Engineer: The target is a Clp R domain-containing protein from Actinomycetes, possibly just one domain of it. The site comprises two helical stretches and their adjoining loops.

Target sequence: MQVQQTDRMSTAVRAARELAASQGSPELFTIHLLTVLSAQNDSTFSALLVANDVDLKAFHEFSANRSRQMIPPTSRKSADAIRPSGEHASLLEDAAVEMAEIGDSRLGTEHVLLAALKYRPGKGAWAVFGLSYPPVRKSLDAIRKNTAV

Starting 93-residue minibinder: SKKISEKELIKLVLKYLKKALKYIKKIKKDKSSEDIELYDDYLELIGKLFEIGDEQGYGEGPFYKIKRKTISTLASGDVKPIKELVEEIEKLQ

The predicted pose of the binder on its target:
């Protein structure tokens, strides 16, 4: 059964497929999703990065450059023909687990970030930004309390 | 864990930046998954050094300045800026 995504998450996945296709990527990788998520200035993903003192512009530039530079451009598939890589699909599954543990009913951009930090800690590509699960998880609670008031 | 001096921490960042430089050069010639993993491993080590420096209170001095420059330089993903950063830090040693 496919977990229902928020509108921002659905938009991000669609934009990530278009990015992967434009770059000639053979699959949709996590790095494509992170690139487009960091471009959503008003998403919870971006708000969590900012709340944890990450330079959002630098994070986006790092992700975008990595997507262009580390994936061989071996495919001419259109966005609708590109399939998710195993690591991308696994991340979305872990994000759904995180969503359920928090008690949310829709898969949001925040769950992708939290799952990456919880289940894939210390990933080299973004380790230099100093992100870890516990402070980011606390920042989510703080953001939700401030917007609910 | 044991306290490490700010100077010694900067020396370790330089060491791992040199390794990262080696592997980004190789990746630009051939996108080998092994070389990409090694590049990522050295970036992860640099990230752990930044965490150590923050924990030890080096958030205002030369280590902090190197941390910020390193993050912005690595964001480019280009050989030349990384090489220039390595040379810059070497002059400070």
């Amino acid at each position: 059964m496919q977990v229902q995504q928020t509108d921002r998450m659905s938009t991000a996945v669609r934009a990530a497929r278009e990015l992967a296709a434009s770059q000639g990527s053979p699959e949709l990788f996590t790095i494509h999703l992170l690139t487009v998520l960091s471009a959503q200035n008003d998403s919870t993903f971006s708000a969590l990065l900012v709340a944890n003192d990450v330079d959002l512009k630098a994070f986006h530039e790092f992700s975008a450059n990595r997507s262009r530079q580390m994936i061989p451009p071996t495919s001419r598939k259109s966005a609708d023909a590109i399939r998710p890589s195993g690591e991308h699909a696994s991340l979305l599954e872990d994000a759904a687990v995180e969503m359920a543990e928090i008690g949310d009913s829709r898969l949001g951009t925040e769950h992708v970030l939290l799952a990456a930090l919880k289940y894939r800690p210390g990933k080299g590509a973004w380790a230099v930004f100093g992100l870890s699960y516990p402070p980011v998880r606390k920042s989510l609670d703080a953001i939700r309390k401030n917007t609910a008031v | 864990s044991k306290k490490i001096s700010e100077k010694e921490l900067i020396k370790l960042v330089l060491k791992y930046l040199k390794k990262a430089l080696k592997y980004i050069k190789k990746i630009k010639k051939d996108k080998s998954s092994e070389d990409i993993e090694l590049y990522d491993d050295y970036l992860e080590l640099i990230g752990k050094l930044f965490e150590i420096g923050d924990e030890q209170g080096y958030g205002e001095g030369p280590f902090y300045k190197i941390k910020r420059k390193t993050i912005s330089t690595l964001a480019s993903g280009d050989v030349k800026p990384i090489k220039e950063l390595v040379e810059e830090i070497e002059k400070l040693q």

How is each mutant judged?

Analyst: Against the parent sequence, meaning the best design so far. Every interface is generated by a model and then scored, so structures and outcomes alike are predictions, not measurements.

Engineer: Binder L74, in helix 3, grazes target F62 and V128. What does L74W do?

Analyst: It underperforms badly in silico, with no reliable bound arrangement. The indole is probably too bulky here.

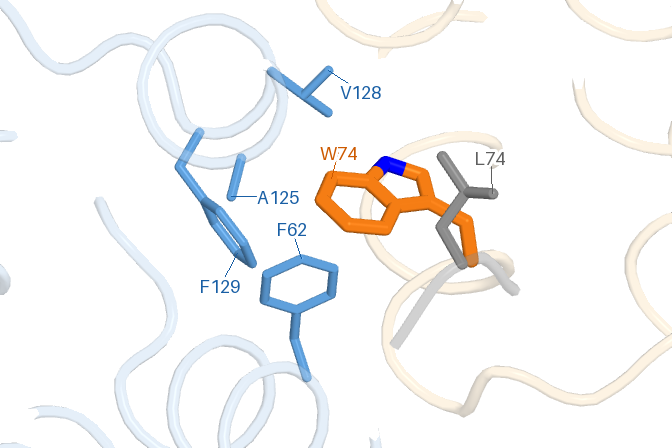
L74W near target F62, V128 and F129, with the old side chain gray, the new one orange and target residues blue. In every panel, a dashed line is a polar contact in that particular model; the text goes by what most predictions agree on, which may be fewer bonds.

Engineer: Binder loop residue K31 lies against target Q69, M70, I71 and P72. What about K31V?

Analyst: Predicted binding is far weaker. V31 meets target P26, F29 and P72, while binder A75 loses target E61. This suggests that the binder shifts without lysine's long chain.

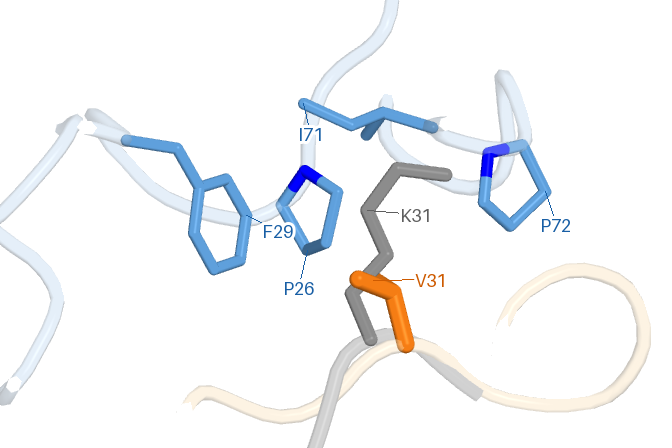
K31V near target P26, F29 and P72, with the old binder overlaid on the new pose.

Engineer: Binder A75, in helix 3, touches target E61 and F62, and its backbone hydrogen-bonds to N65. And A75S?

Analyst: That mutant underperforms by a wide margin in silico. Serine keeps F62 and N65 but loses E61. Its hydroxyl may be costly to bury.

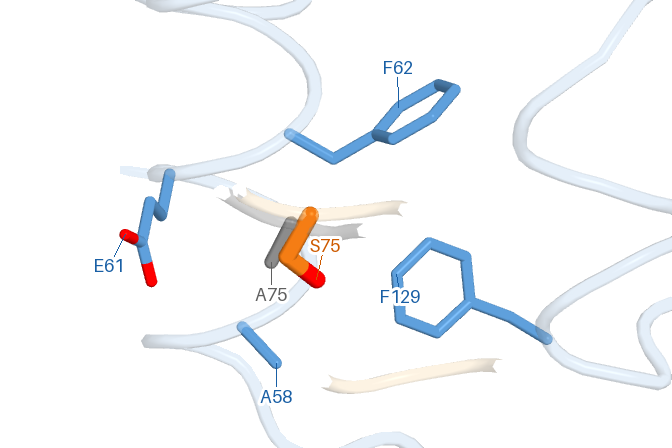
A75S beside target A58, E61 and F62.

Engineer: What if A75F puts an aromatic ring against those same residues?

Analyst: Predicted binding is much weaker, and no dependable pose emerges. The space probably cannot hold a ring.

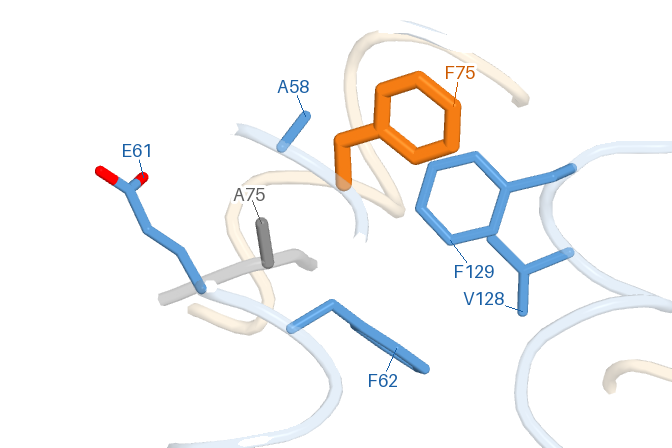
A75F among target A58, E61, F62 and F129.

Engineer: Binder S72, also in helix 3, has no consistent target contact. How does S72R fare?

Analyst: It outperforms the start in silico and becomes the parent sequence. Arginine makes no consistent contact either, so the contacts do not explain the gain.

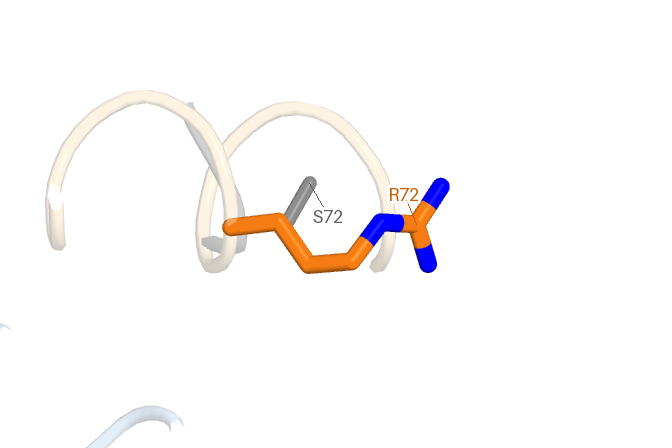
S72R, with no target residue close enough to draw.

Engineer: Binder I36, in helix 2, rests on target M70. What follows from I36V?

Analyst: Weaker predicted binding. Valine still reaches M70, but with one carbon fewer it probably covers the methionine less well.

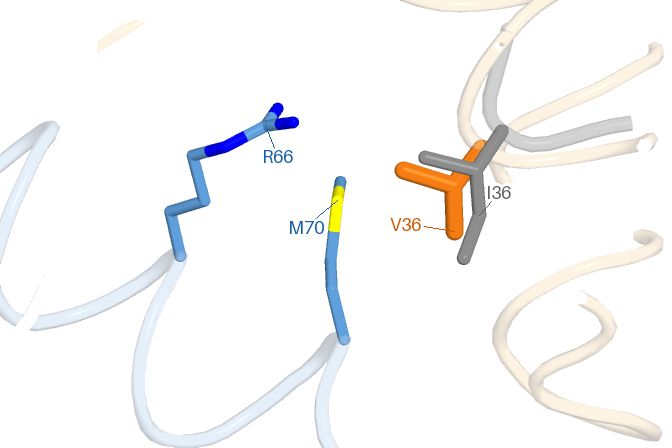
I36V near target R66 and M70.

Engineer: Binder Y39, a turn along, also leans on target M70. And Y39L?

Analyst: It underperforms heavily in silico. Leucine only brushes target R66 and Q69. Binder I27 and K31 also lose M70, with I27 moving to Q69 and K31 bonding to the target's R68 backbone. The broad ring may organize this patch.

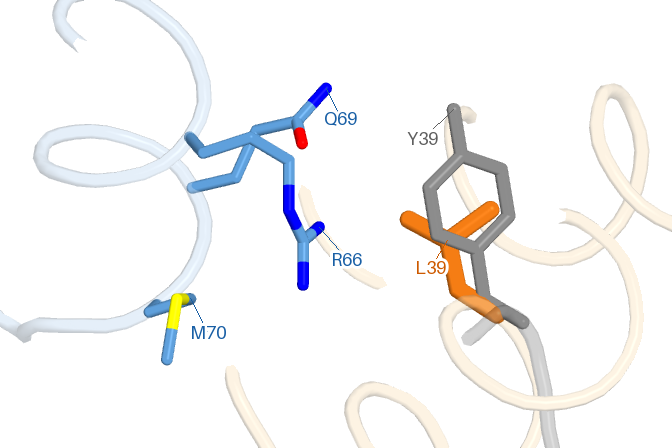
Y39L near target R66, Q69 and M70.

Engineer: In this parent sequence, binder A75 touches target A58 and F62 and still bonds to N65. What about A75Q?

Analyst: Predicted binding is far weaker, with no trustworthy placement. Glutamine is likely too long and polar for the spot.

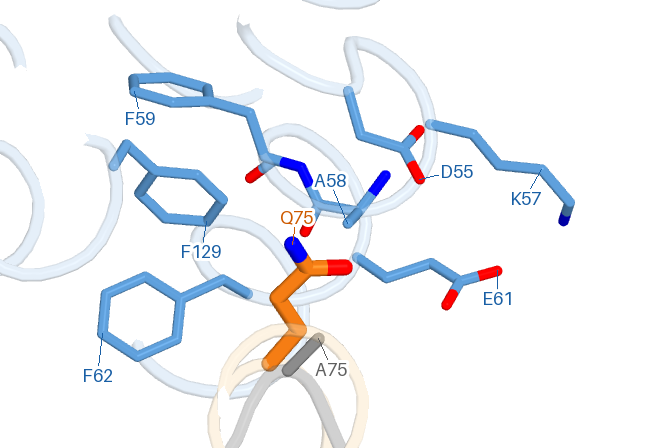
A75Q overlaid on the earlier design's pose, near target A58, E61 and F62.

Engineer: Binder I27, in helix 1, contacts target M70. How does I27M compare?

Analyst: It markedly underperforms in silico. M27 keeps M70 and binder L74 gains target V128, but binder K31 and Y39 lose M70, and K31 also loses target P72. A flexible, unbranched chain may unsettle its neighbors.

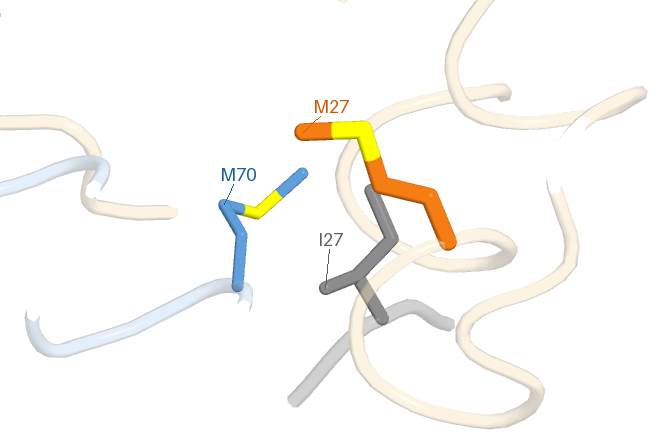
I27M beside target M70.

Engineer: Binder K31 still lies along target Q69 to P72. What does K31R do?

Analyst: Predicted binding is essentially unchanged, so lysine stays. Arginine touches M70 and P72 and hydrogen-bonds to the Q69 backbone, while binder E44 loses target K123. One long, positive side chain apparently stands in for another.

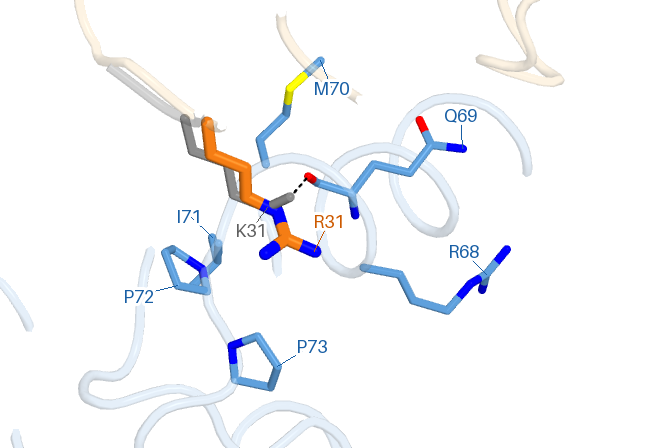
K31R alongside target Q69, M70 and P72.

Engineer: And L74I, where the binder's leucine skims target F62 and V128?

Analyst: It ties with the parent sequence in silico and is not kept. Isoleucine just grazes F62. A similarly sized aliphatic residue seems to fit where tryptophan does not.

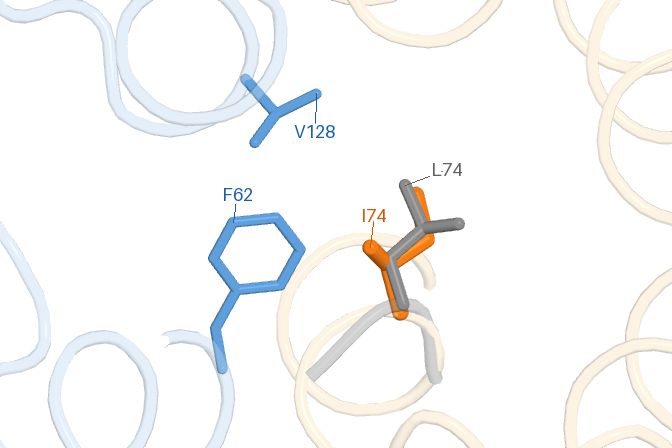
L74I near target F62 and V128.

Engineer: Binder D40, in helix 2, forms a salt bridge with target R66. What happens with D40S?

Analyst: Predicted binding is much weaker, and the binder's placement becomes uncertain. Short, neutral serine cannot supply the charge pair, which probably anchors this helix.

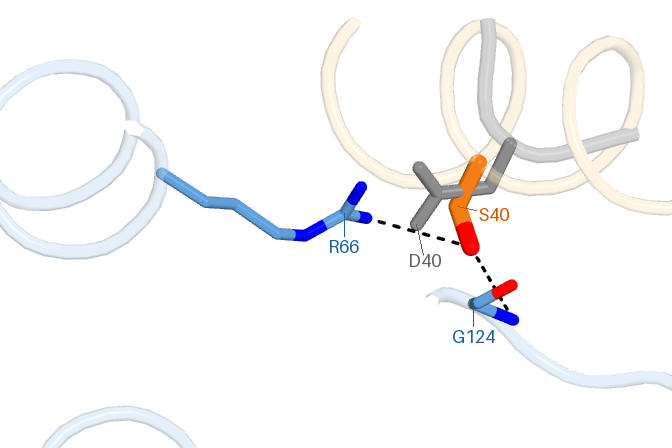
D40S near target R66 and G124.

Engineer: Binder E44, on that helix, sits against target G122, K123 and A127. What about E44Y?

Analyst: The mutant underperforms severely in silico. Tyrosine retains only A127. Its ring may fit the target loop poorly, and any attraction between glutamate and K123 is gone.

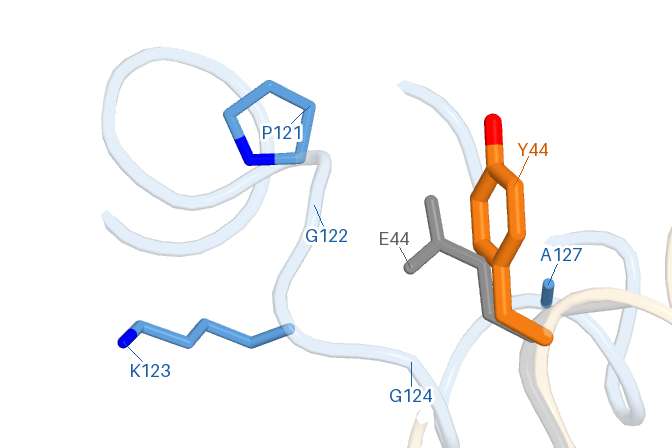
E44Y beside target G122, K123 and A127.

Engineer: How does A75E fare, replacing the binder's methyl against target A58 and F62?

Analyst: Far weaker binding is predicted, without a settled pose. Extra bulk and a buried charge are both plausible causes.

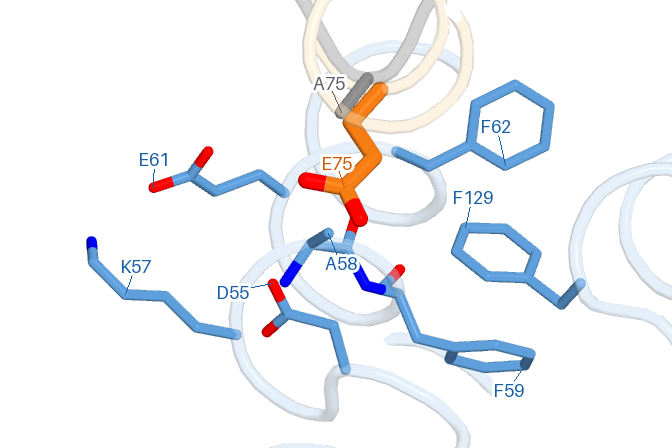
A75E overlaid on the earlier design's pose, near target A58, E61 and F62.

Engineer: Binder loop residue G77 hydrogen-bonds through its backbone to target Q69. What does G77Q do?

Analyst: Predicted binding is stronger, so it joins S72R in the parent sequence. Glutamine keeps that bond and lies against target F62, N65 and R66. Binder L74 also settles onto target V128, and binder A75 gains a backbone-to-backbone hydrogen bond with F62. The side chain likely fills space that glycine leaves empty.

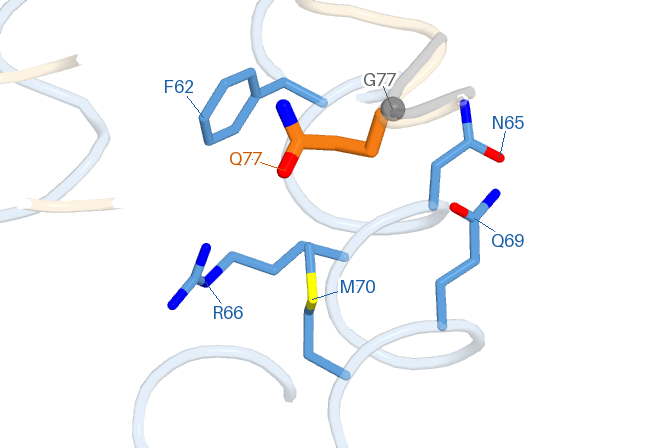
G77Q among target F62, N65, R66 and Q69.

Engineer: Binder S76, ending helix 3, makes backbone hydrogen bonds to target N65 and Q69. And S76T?

Analyst: It performs comparably in silico, and serine stays. Threonine keeps only the N65 bond, and binder L74 loses its packing with target V128. Contact through the backbone may explain the tolerance.

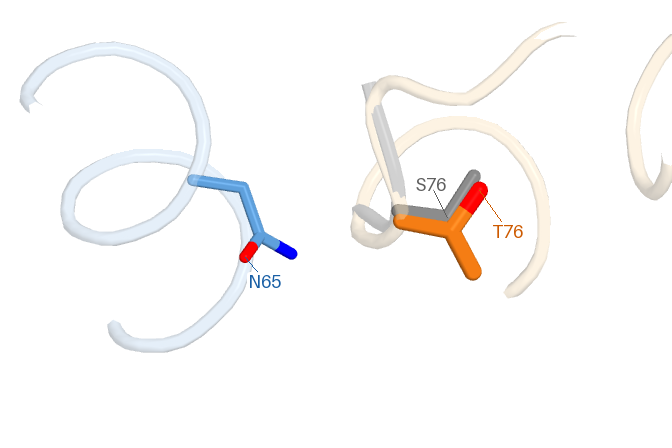
S76T beside target N65.

Engineer: Binder K31 now touches target Q69, M70 and P72. What does K31V do in this parent sequence?

Analyst: Predicted binding holds about level, and the substitution is not adopted. Valine keeps M70 and P72, and binder K28 hydrogen-bonds to Q69 as binder S76 lets go of it. The interface may now be secure enough to resist shifting, though both S72R and G77Q separate this mutant from the earlier K31V, so neither alone can be credited.

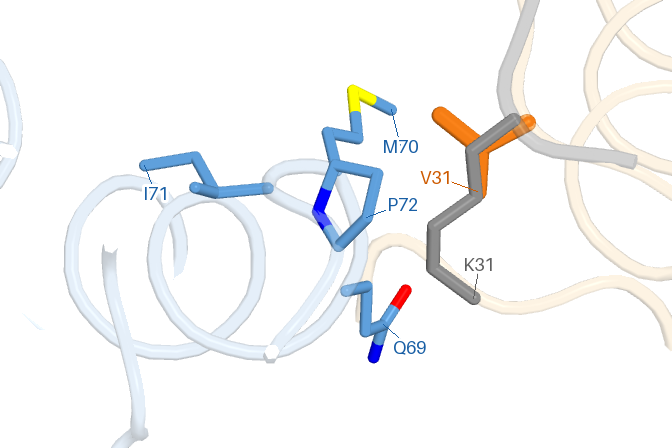
K31V alongside target Q69, M70 and P72.

Engineer: Binder loop residue S32 has no lasting target contact. What about S32D?

Analyst: It roughly matches the parent sequence in silico and is left out. Aspartate makes no lasting contact either, which probably explains the tolerance, although binder Q77 loses its backbone bond to target Q69.

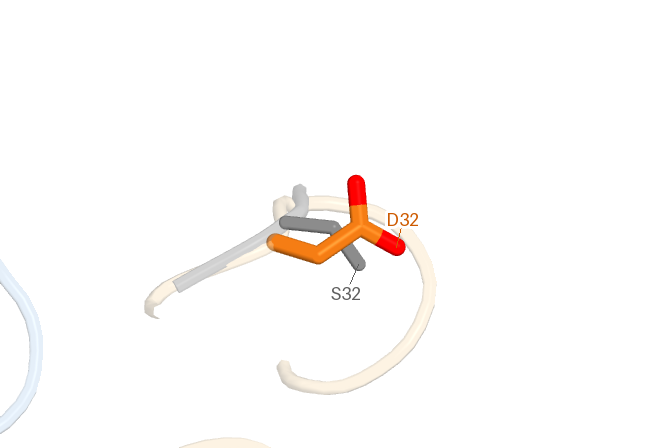
S32D, with no target residue near enough to show.

Engineer: Which design is best overall?

Analyst: The one carrying S72R and G77Q. Its predicted binding is far stronger than the start's, and its interface is modelled with confidence.

Final sequence: SKKISEKELIKLVLKYLKKALKYIKKIKKDKSSEDIELYDDYLELIGKLFEIGDEQGYGEGPFYKIKRKTIRTLASQDVKPIKELVEEIEKLQ

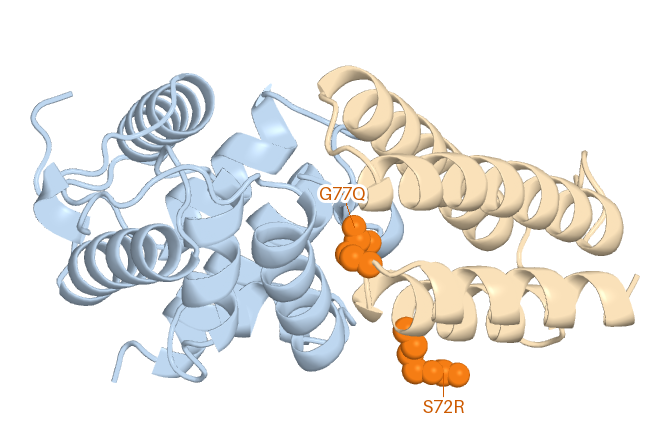
The final complex, with the target pale blue, the binder pale orange and the S72R and G77Q side chains as orange spheres.

Engineer: What does this target want from a binder?

Analyst: The predictions favor close hydrophobic cover of target M70 by binder I27, I36 and aromatic Y39. Nearby, binder position 31 accepts lysine or arginine, while valine is tolerated only in the later background. Helix 2 is best served by acidic D40 opposite target R66, and by E44 against the target loop leading to A127.

Around target F62, the predictions favor a tiny, nonpolar alanine at binder position 75, leucine or isoleucine at 74, and glutamine at 77, with the binder's backbone bonding to target N65 and Q69. Binder R72 is favored for reasons the contacts do not reveal. Binder L43, I46, F50 and I71 add hydrophobic contact with target F62, A125, V128 and F129, though no substitution tests them.

The predictions disfavor enlarging binder A75 or making it polar, tryptophan at 74, tyrosine at 44, removing the charge at 40, and trimming or reshaping the binder's hydrophobic side chains around target M70.